User: The target is a Peptidase S24/S26A/S26B/S26C domain-containing protein from Pseudomonadota, and the binder is a 75-residue minibinder.
Target sequence: MELAKTVADMLTTPERPIDAAAIRFMTMQGDSMGPEIRPGDKIAVNLADCTPSPPGLFVLWDGLENIVCRLEFIHSDGKPIVNVSFANPAYSSRLVPLAECEITGRIVGRWVRTA
Starting binder, the first working design: NEILNFLKGIRKILKFMIEEYIEYKRKKEEGEQLEFTFIFNGKVFAEEQAEEQYKLALEKLQIVNELIEILEAQQ
The structures here are computed, and each effect was inferred by comparing a structure prediction model's interface scores, not by measurement. The first candidate carries p.Glu20Leu, in the binder's first helix. Does that swap make it a better binder?

Expert: No, a much worse one, by prediction. In the working design, binder Glu20 forms salt bridges with target Lys42 and Arg113 and rests against target Trp111. With Leu20 the model no longer places the binder with confidence. Leucine has no charge to offer two basic residues, which probably contributes. The working design stays as it is.

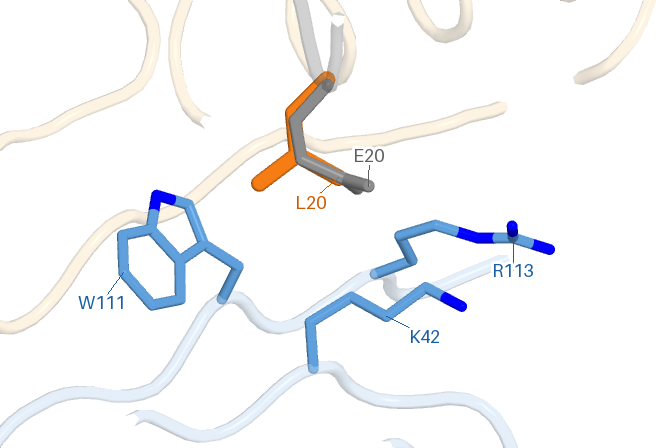
p.Glu20Leu, with the old side chain in gray, the new one in orange and target residues Lys42, Trp111 and Arg113 in blue. The close-ups each come from a single predicted structure, whose polar contacts are dashed; the text counts only contacts that most of the models share.

User: Next is p.Ile39Glu, in the binder's first strand. Compare it with the working design: which binds the target more tightly?

Expert: The p.Ile39Glu variant, according to the predictions, by a plain margin. Ile39 meets target Arg110 only through backbone-to-backbone hydrogen bonding. Glu39 keeps that pairing, and its side chain adds a salt bridge to Arg110. The likely reason is charge: an acid suits an arginine better than a greasy side chain does. This swap is carried forward.

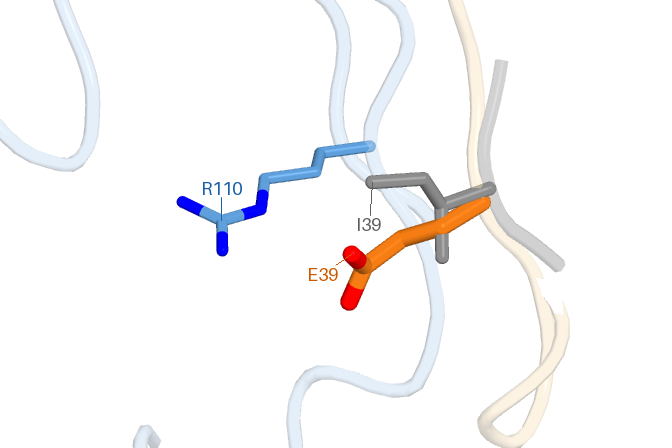
p.Ile39Glu beside target Arg110.

User: My supervisor wants this one checked: a candidate with p.Asn5Leu and p.Glu20Lys in helix 1, plus p.Phe40Leu in strand 1. Is it a better binder than the working design?

Expert: No, it's predicted to be a far poorer one, and the model finds no dependable placement for it. Before the swaps, Asn5 only grazes target Ala21, Glu20 holds its salt bridges to target Lys42 and Arg113, and Phe40 fills a greasy patch of target Val7, Leu11, Ala44, Val108 and Trp111. Lys20 would set a positive charge near two others, a plausible problem, but the three swaps came together and the blame can't be divided. None is kept.

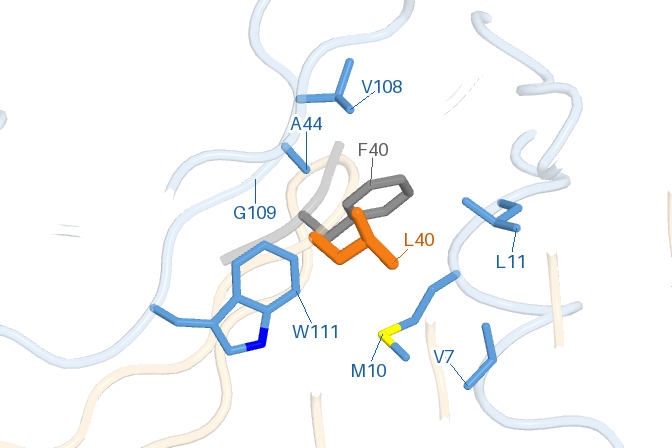
p.Phe40Leu, one of three swaps in this candidate, near target Val7, Leu11, Ala44, Val108 and Trp111.

User: Does p.Phe16Gly, in the middle of helix 1, make the working design a better binder?

Expert: No, a much worse one in the model's view. Phe16 lies against target Phe25, Lys42 and Trp111. Glycine has no side chain to cover them, and confidence in the binding pose disappears. Losing that aromatic surface is the probable cause. Phe16 stays.

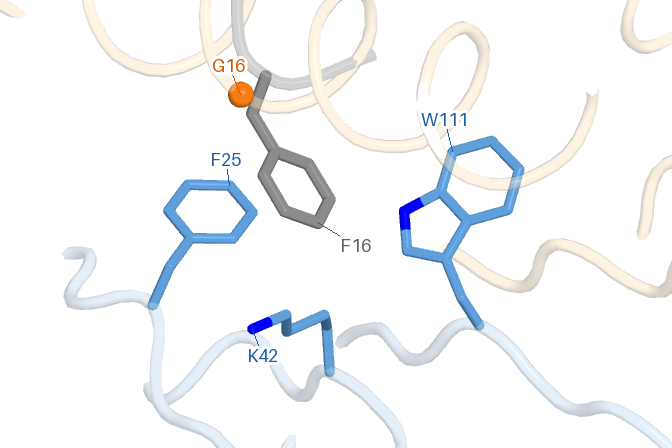
p.Phe16Gly near target Phe25, Lys42 and Trp111.

User: Now p.Lys43Glu, in the binder's second strand, which reverses a charge. Which is the tighter binder, this variant or the working design?

Expert: Neither; they look equivalent in the predictions. Lys43 touches target Met10, and Glu43 does the same. Methionine is uncharged, so the sign of the charge probably matters little to it. A contact between binder Leu14 and target Ala8 drops out, without visible cost. The swap isn't adopted.

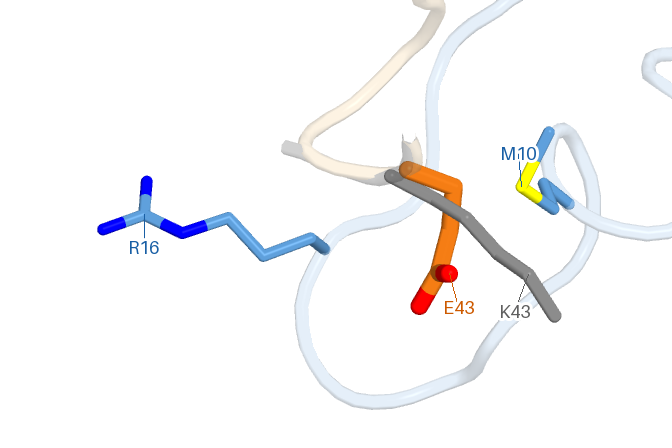
p.Lys43Glu near target Met10 and Arg16.

User: Position 40 again, this time alone: p.Phe40Gln. Is it a better binder than the working design?

Expert: No, it's expected to be a much poorer one. Phe40 sits among target Val7, Leu11, Ala44, Val108 and Trp111, and with Gln40 the model loses any reliable pose. A polar amide is a poor match for such a greasy pocket, which likely explains the drop. Here the swap stands alone, so the loss belongs to position 40. Phe40 remains.

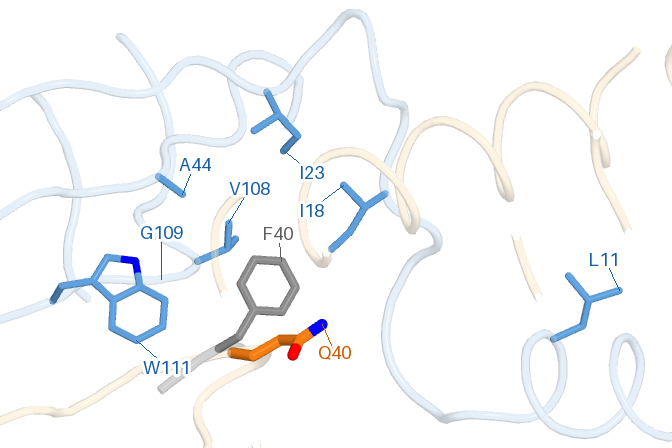
p.Phe40Gln near target Leu11, Ala44, Val108 and Trp111.

User: Does p.Phe45Pro, in strand 2, give a better binder?

Expert: No, a far worse one, as modelled. Phe45 covers target Val7 and Met10; with Pro45 the interface can't be placed confidently. Proline removes the aromatic ring and also fits badly within a strand, so either effect, or both, may be responsible. The working design is unchanged.

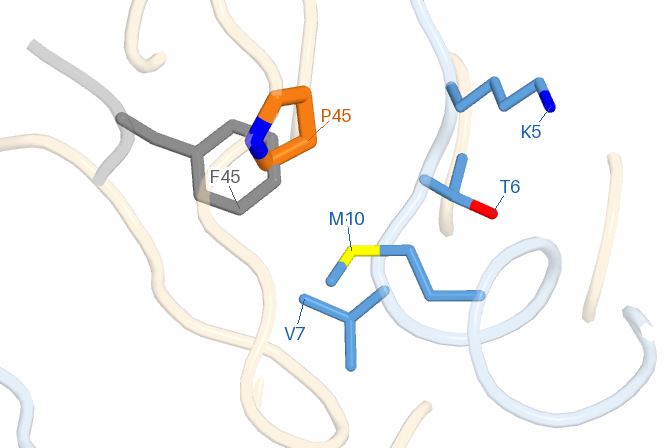
p.Phe45Pro near target Val7 and Met10, with the variant laid onto the earlier design's pose.

User: The next candidate combines p.Ile10Leu in helix 1, p.Glu35Gly in the loop before strand 1, and p.Phe36Tyr at the start of that strand. Set against the working design, which binds more tightly?

Expert: The triple variant, by prediction, and plainly so. Ile10 touches target Leu11 and Ala20, whereas Leu10 touches target Ala8. Gly35 keeps the backbone pairing with target Thr114 that Glu35 had. Phe36 lies against target Trp111 and Arg113, while Tyr36 makes only light contact there and with Val112. These contacts don't explain the gain, and no single swap can claim it. All three are carried forward.

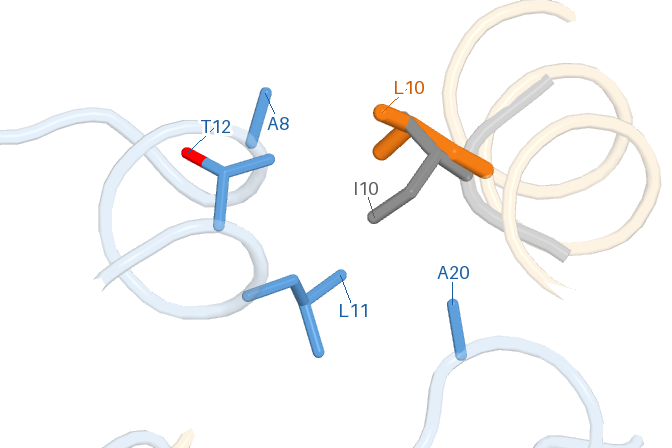
p.Ile10Leu, one of three swaps in this candidate, near target Ala8, Leu11 and Ala20.

User: I've been asked to check p.Lys12Arg, in helix 1. Is it an improvement on the working design?

Expert: No, the two are predicted to be on par. Lys12's side chain hydrogen-bonds to the backbone of target Ile23, and Arg12 does so too. Arginine also comes near target Arg24, a like charge, yet the overall result barely moves. Keeping the same hydrogen bond is probably why. Lys12 stays.

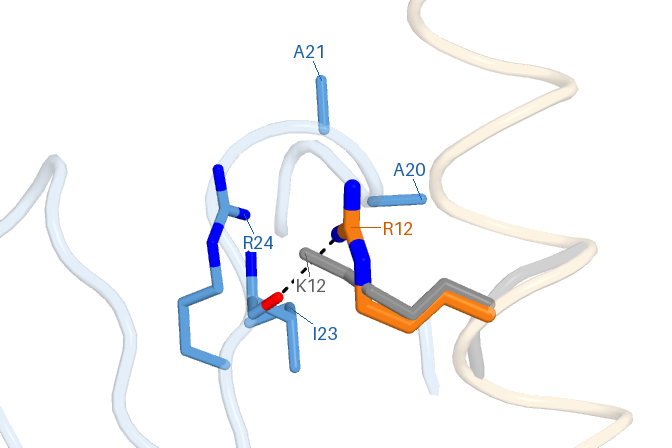
p.Lys12Arg near target Ile23 and Arg24.

User: Does p.Glu39Gln, which removes the charge at position 39, make a better binder?

Expert: No, a worse one, the model suggests, though not drastically. Gln39 keeps the backbone pairing with target Arg110 and still lies against it, but the salt bridge is gone. Since glutamine is close to glutamate in size, the missing charge is the likely reason. That agrees with the gain seen when Glu39 replaced isoleucine. Glu39 is kept.

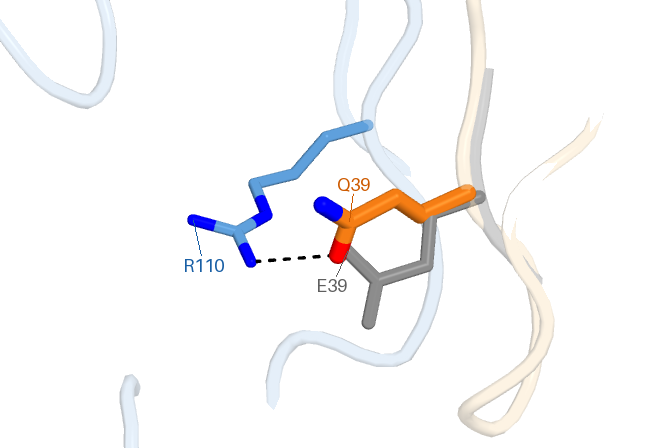
p.Glu39Gln beside target Arg110.

User: And p.Tyr36Asp, in strand 1? Which should bind more tightly, the variant or the working design?

Expert: The working design, by a wide predicted margin. Tyr36 has only light contact with target Trp111, Val112 and Arg113, yet with Asp36 the confident pose is lost. A small, charged side chain probably suits Trp111 and Val112 poorly, and the nearby arginine evidently doesn't make up for it. Tyr36 stays.

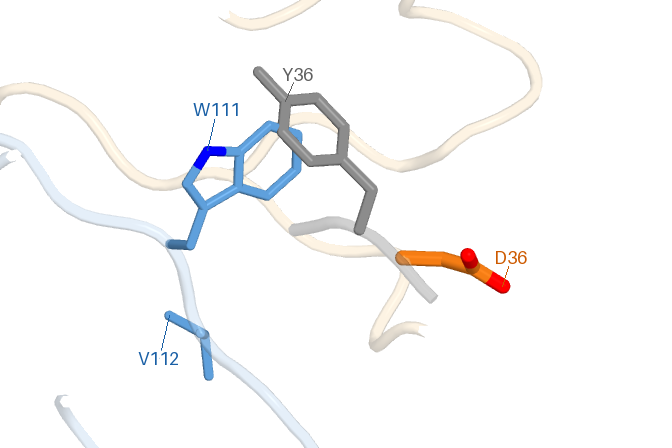
p.Tyr36Asp near target Trp111 and Val112.

User: Turning to the second helix: is p.Leu56Gly a better binder than the working design?

Expert: No, it's computed to be a poorer one, by a plain margin. Leu56 rests on target Thr6; Gly56 only brushes target Ala8. Binder Lys43 and Gln53 gain hydrogen bonds to the backbone of target Ala4 and Val7, but these don't rescue the result. The lost greasy contact is a reasonable explanation. Leu56 is retained.

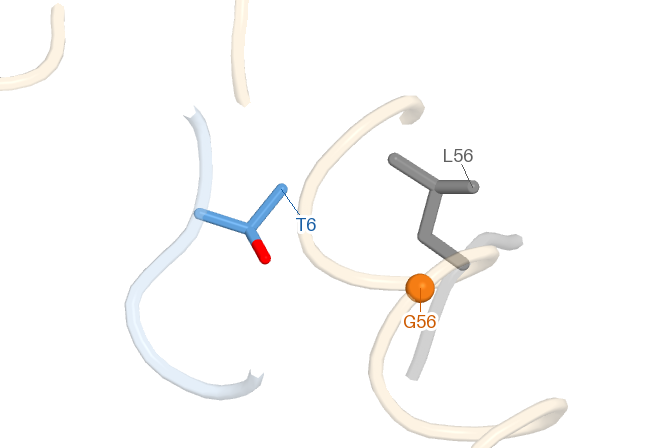
p.Leu56Gly near target Thr6.

User: Does p.Phe16Thr, a smaller side chain at a position already tried as glycine, make a better binder?

Expert: No, a much worse one, on the predictions. Thr16 still reaches target Phe25 and Trp111 but no longer Lys42, and binder Glu20 loses its salt bridge to that same lysine. Threonine is probably too small to replace the phenylalanine ring, which fits the glycine result as well. Phe16 stays.

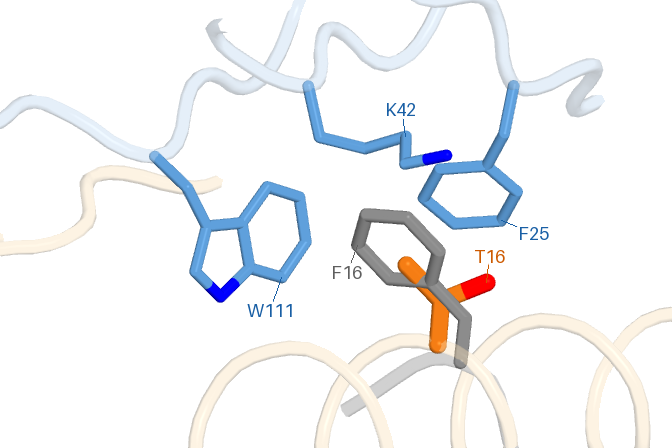
p.Phe16Thr near target Phe25, Lys42 and Trp111.

User: Next, p.Gln53Lys in helix 2. Which comes out as the tighter binder, this or the working design?

Expert: The working design, and the predicted gap is large. Gln53 lightly touches target Lys5, Thr6 and Val7, while Lys53 keeps no steady contact. A second positive charge near Lys5 may be unwelcome, but so large a drop from so light a contact isn't fully explained. Gln53 is kept.

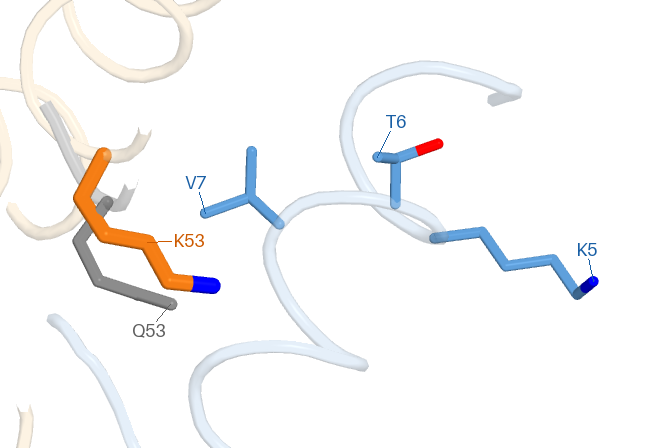
p.Gln53Lys near target Lys5, Thr6 and Val7.

User: Position 20 returns with p.Glu20Trp. Is this a better binder than the working design?

Expert: Yes, it's predicted to be the better binder, by a plain margin. Glu20 now has a salt bridge with target Lys42 alone; Trp20 gives that up and lies against target Trp111. A large aromatic surface against another aromatic probably outweighs the lost charge pair. Leucine failed here, but in an earlier working design, so the comparison is indirect. Trp20 is carried forward.

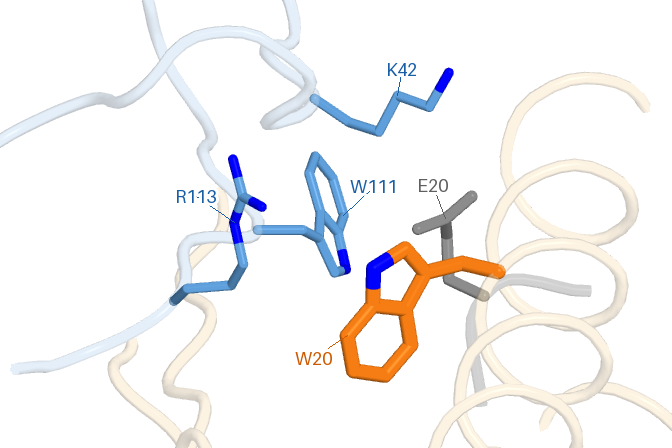
p.Glu20Trp near target Lys42, Trp111 and Arg113.

User: Does p.Lys60Arg, in helix 2, improve on that?

Expert: No, it's no different, as far as the model can tell. Lys60 touches target Val7; Arg60 touches Val7 and also Met10. Both side chains are long and positively charged, so a similar result is unsurprising. Lys60 stays.

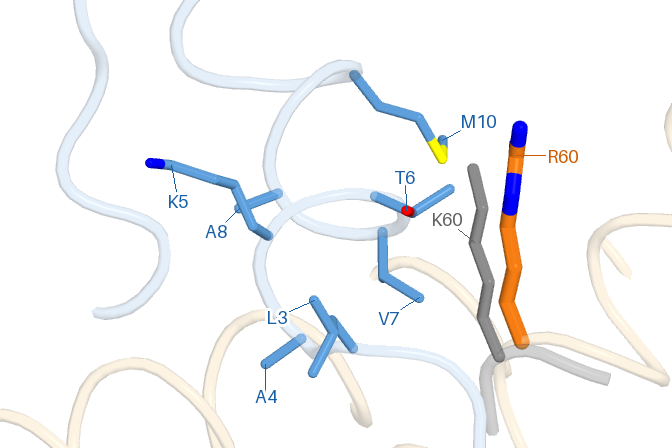
p.Lys60Arg near target Val7 and Met10.

User: Which design stands as the best, then?

Expert: The one carrying p.Ile10Leu, p.Glu20Trp, p.Glu35Gly, p.Phe36Tyr and p.Ile39Glu, predicted to be far better than the starting binder.
Final binder: NEILNFLKGLRKILKFMIEWYIEYKRKKEEGEQLGYTFEFNGKVFAEEQAEEQYKLALEKLQIVNELIEILEAQQ

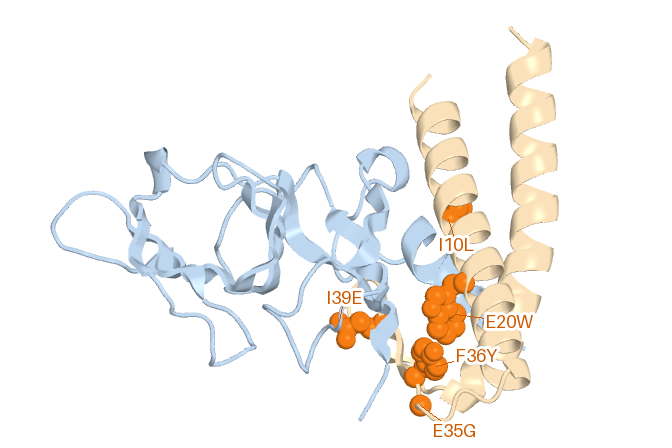
The whole final complex, with the target in pale blue, the binder in pale orange and the side chains that differ from the start as orange spheres.

User: What does this target want from a binder?

Expert: The predictions favor aromatic side chains around target Trp111. Phe16 and Phe40 carry much of the interface: glycine and threonine fail at 16, and glutamine fails at 40. Trp20 is the best choice seen at its position, while Tyr36 shouldn't become aspartate. Opposite target Arg110, position 39 wants an acid: glutamate beats both isoleucine and glutamine.

On the other side of the site, Leu56 should stay greasy rather than shrink to glycine, Phe45 shouldn't become proline, and Gln53 is better not made lysine, though the reason is unclear. Positions 12, 43 and 60 tolerate the swaps tried. The strand's backbone pairing with target Arg110 and Val112 persists in the final model and seems worth preserving, though no swap tests it directly. The benefit of Leu10, Gly35 and Tyr36 is known only for the three together.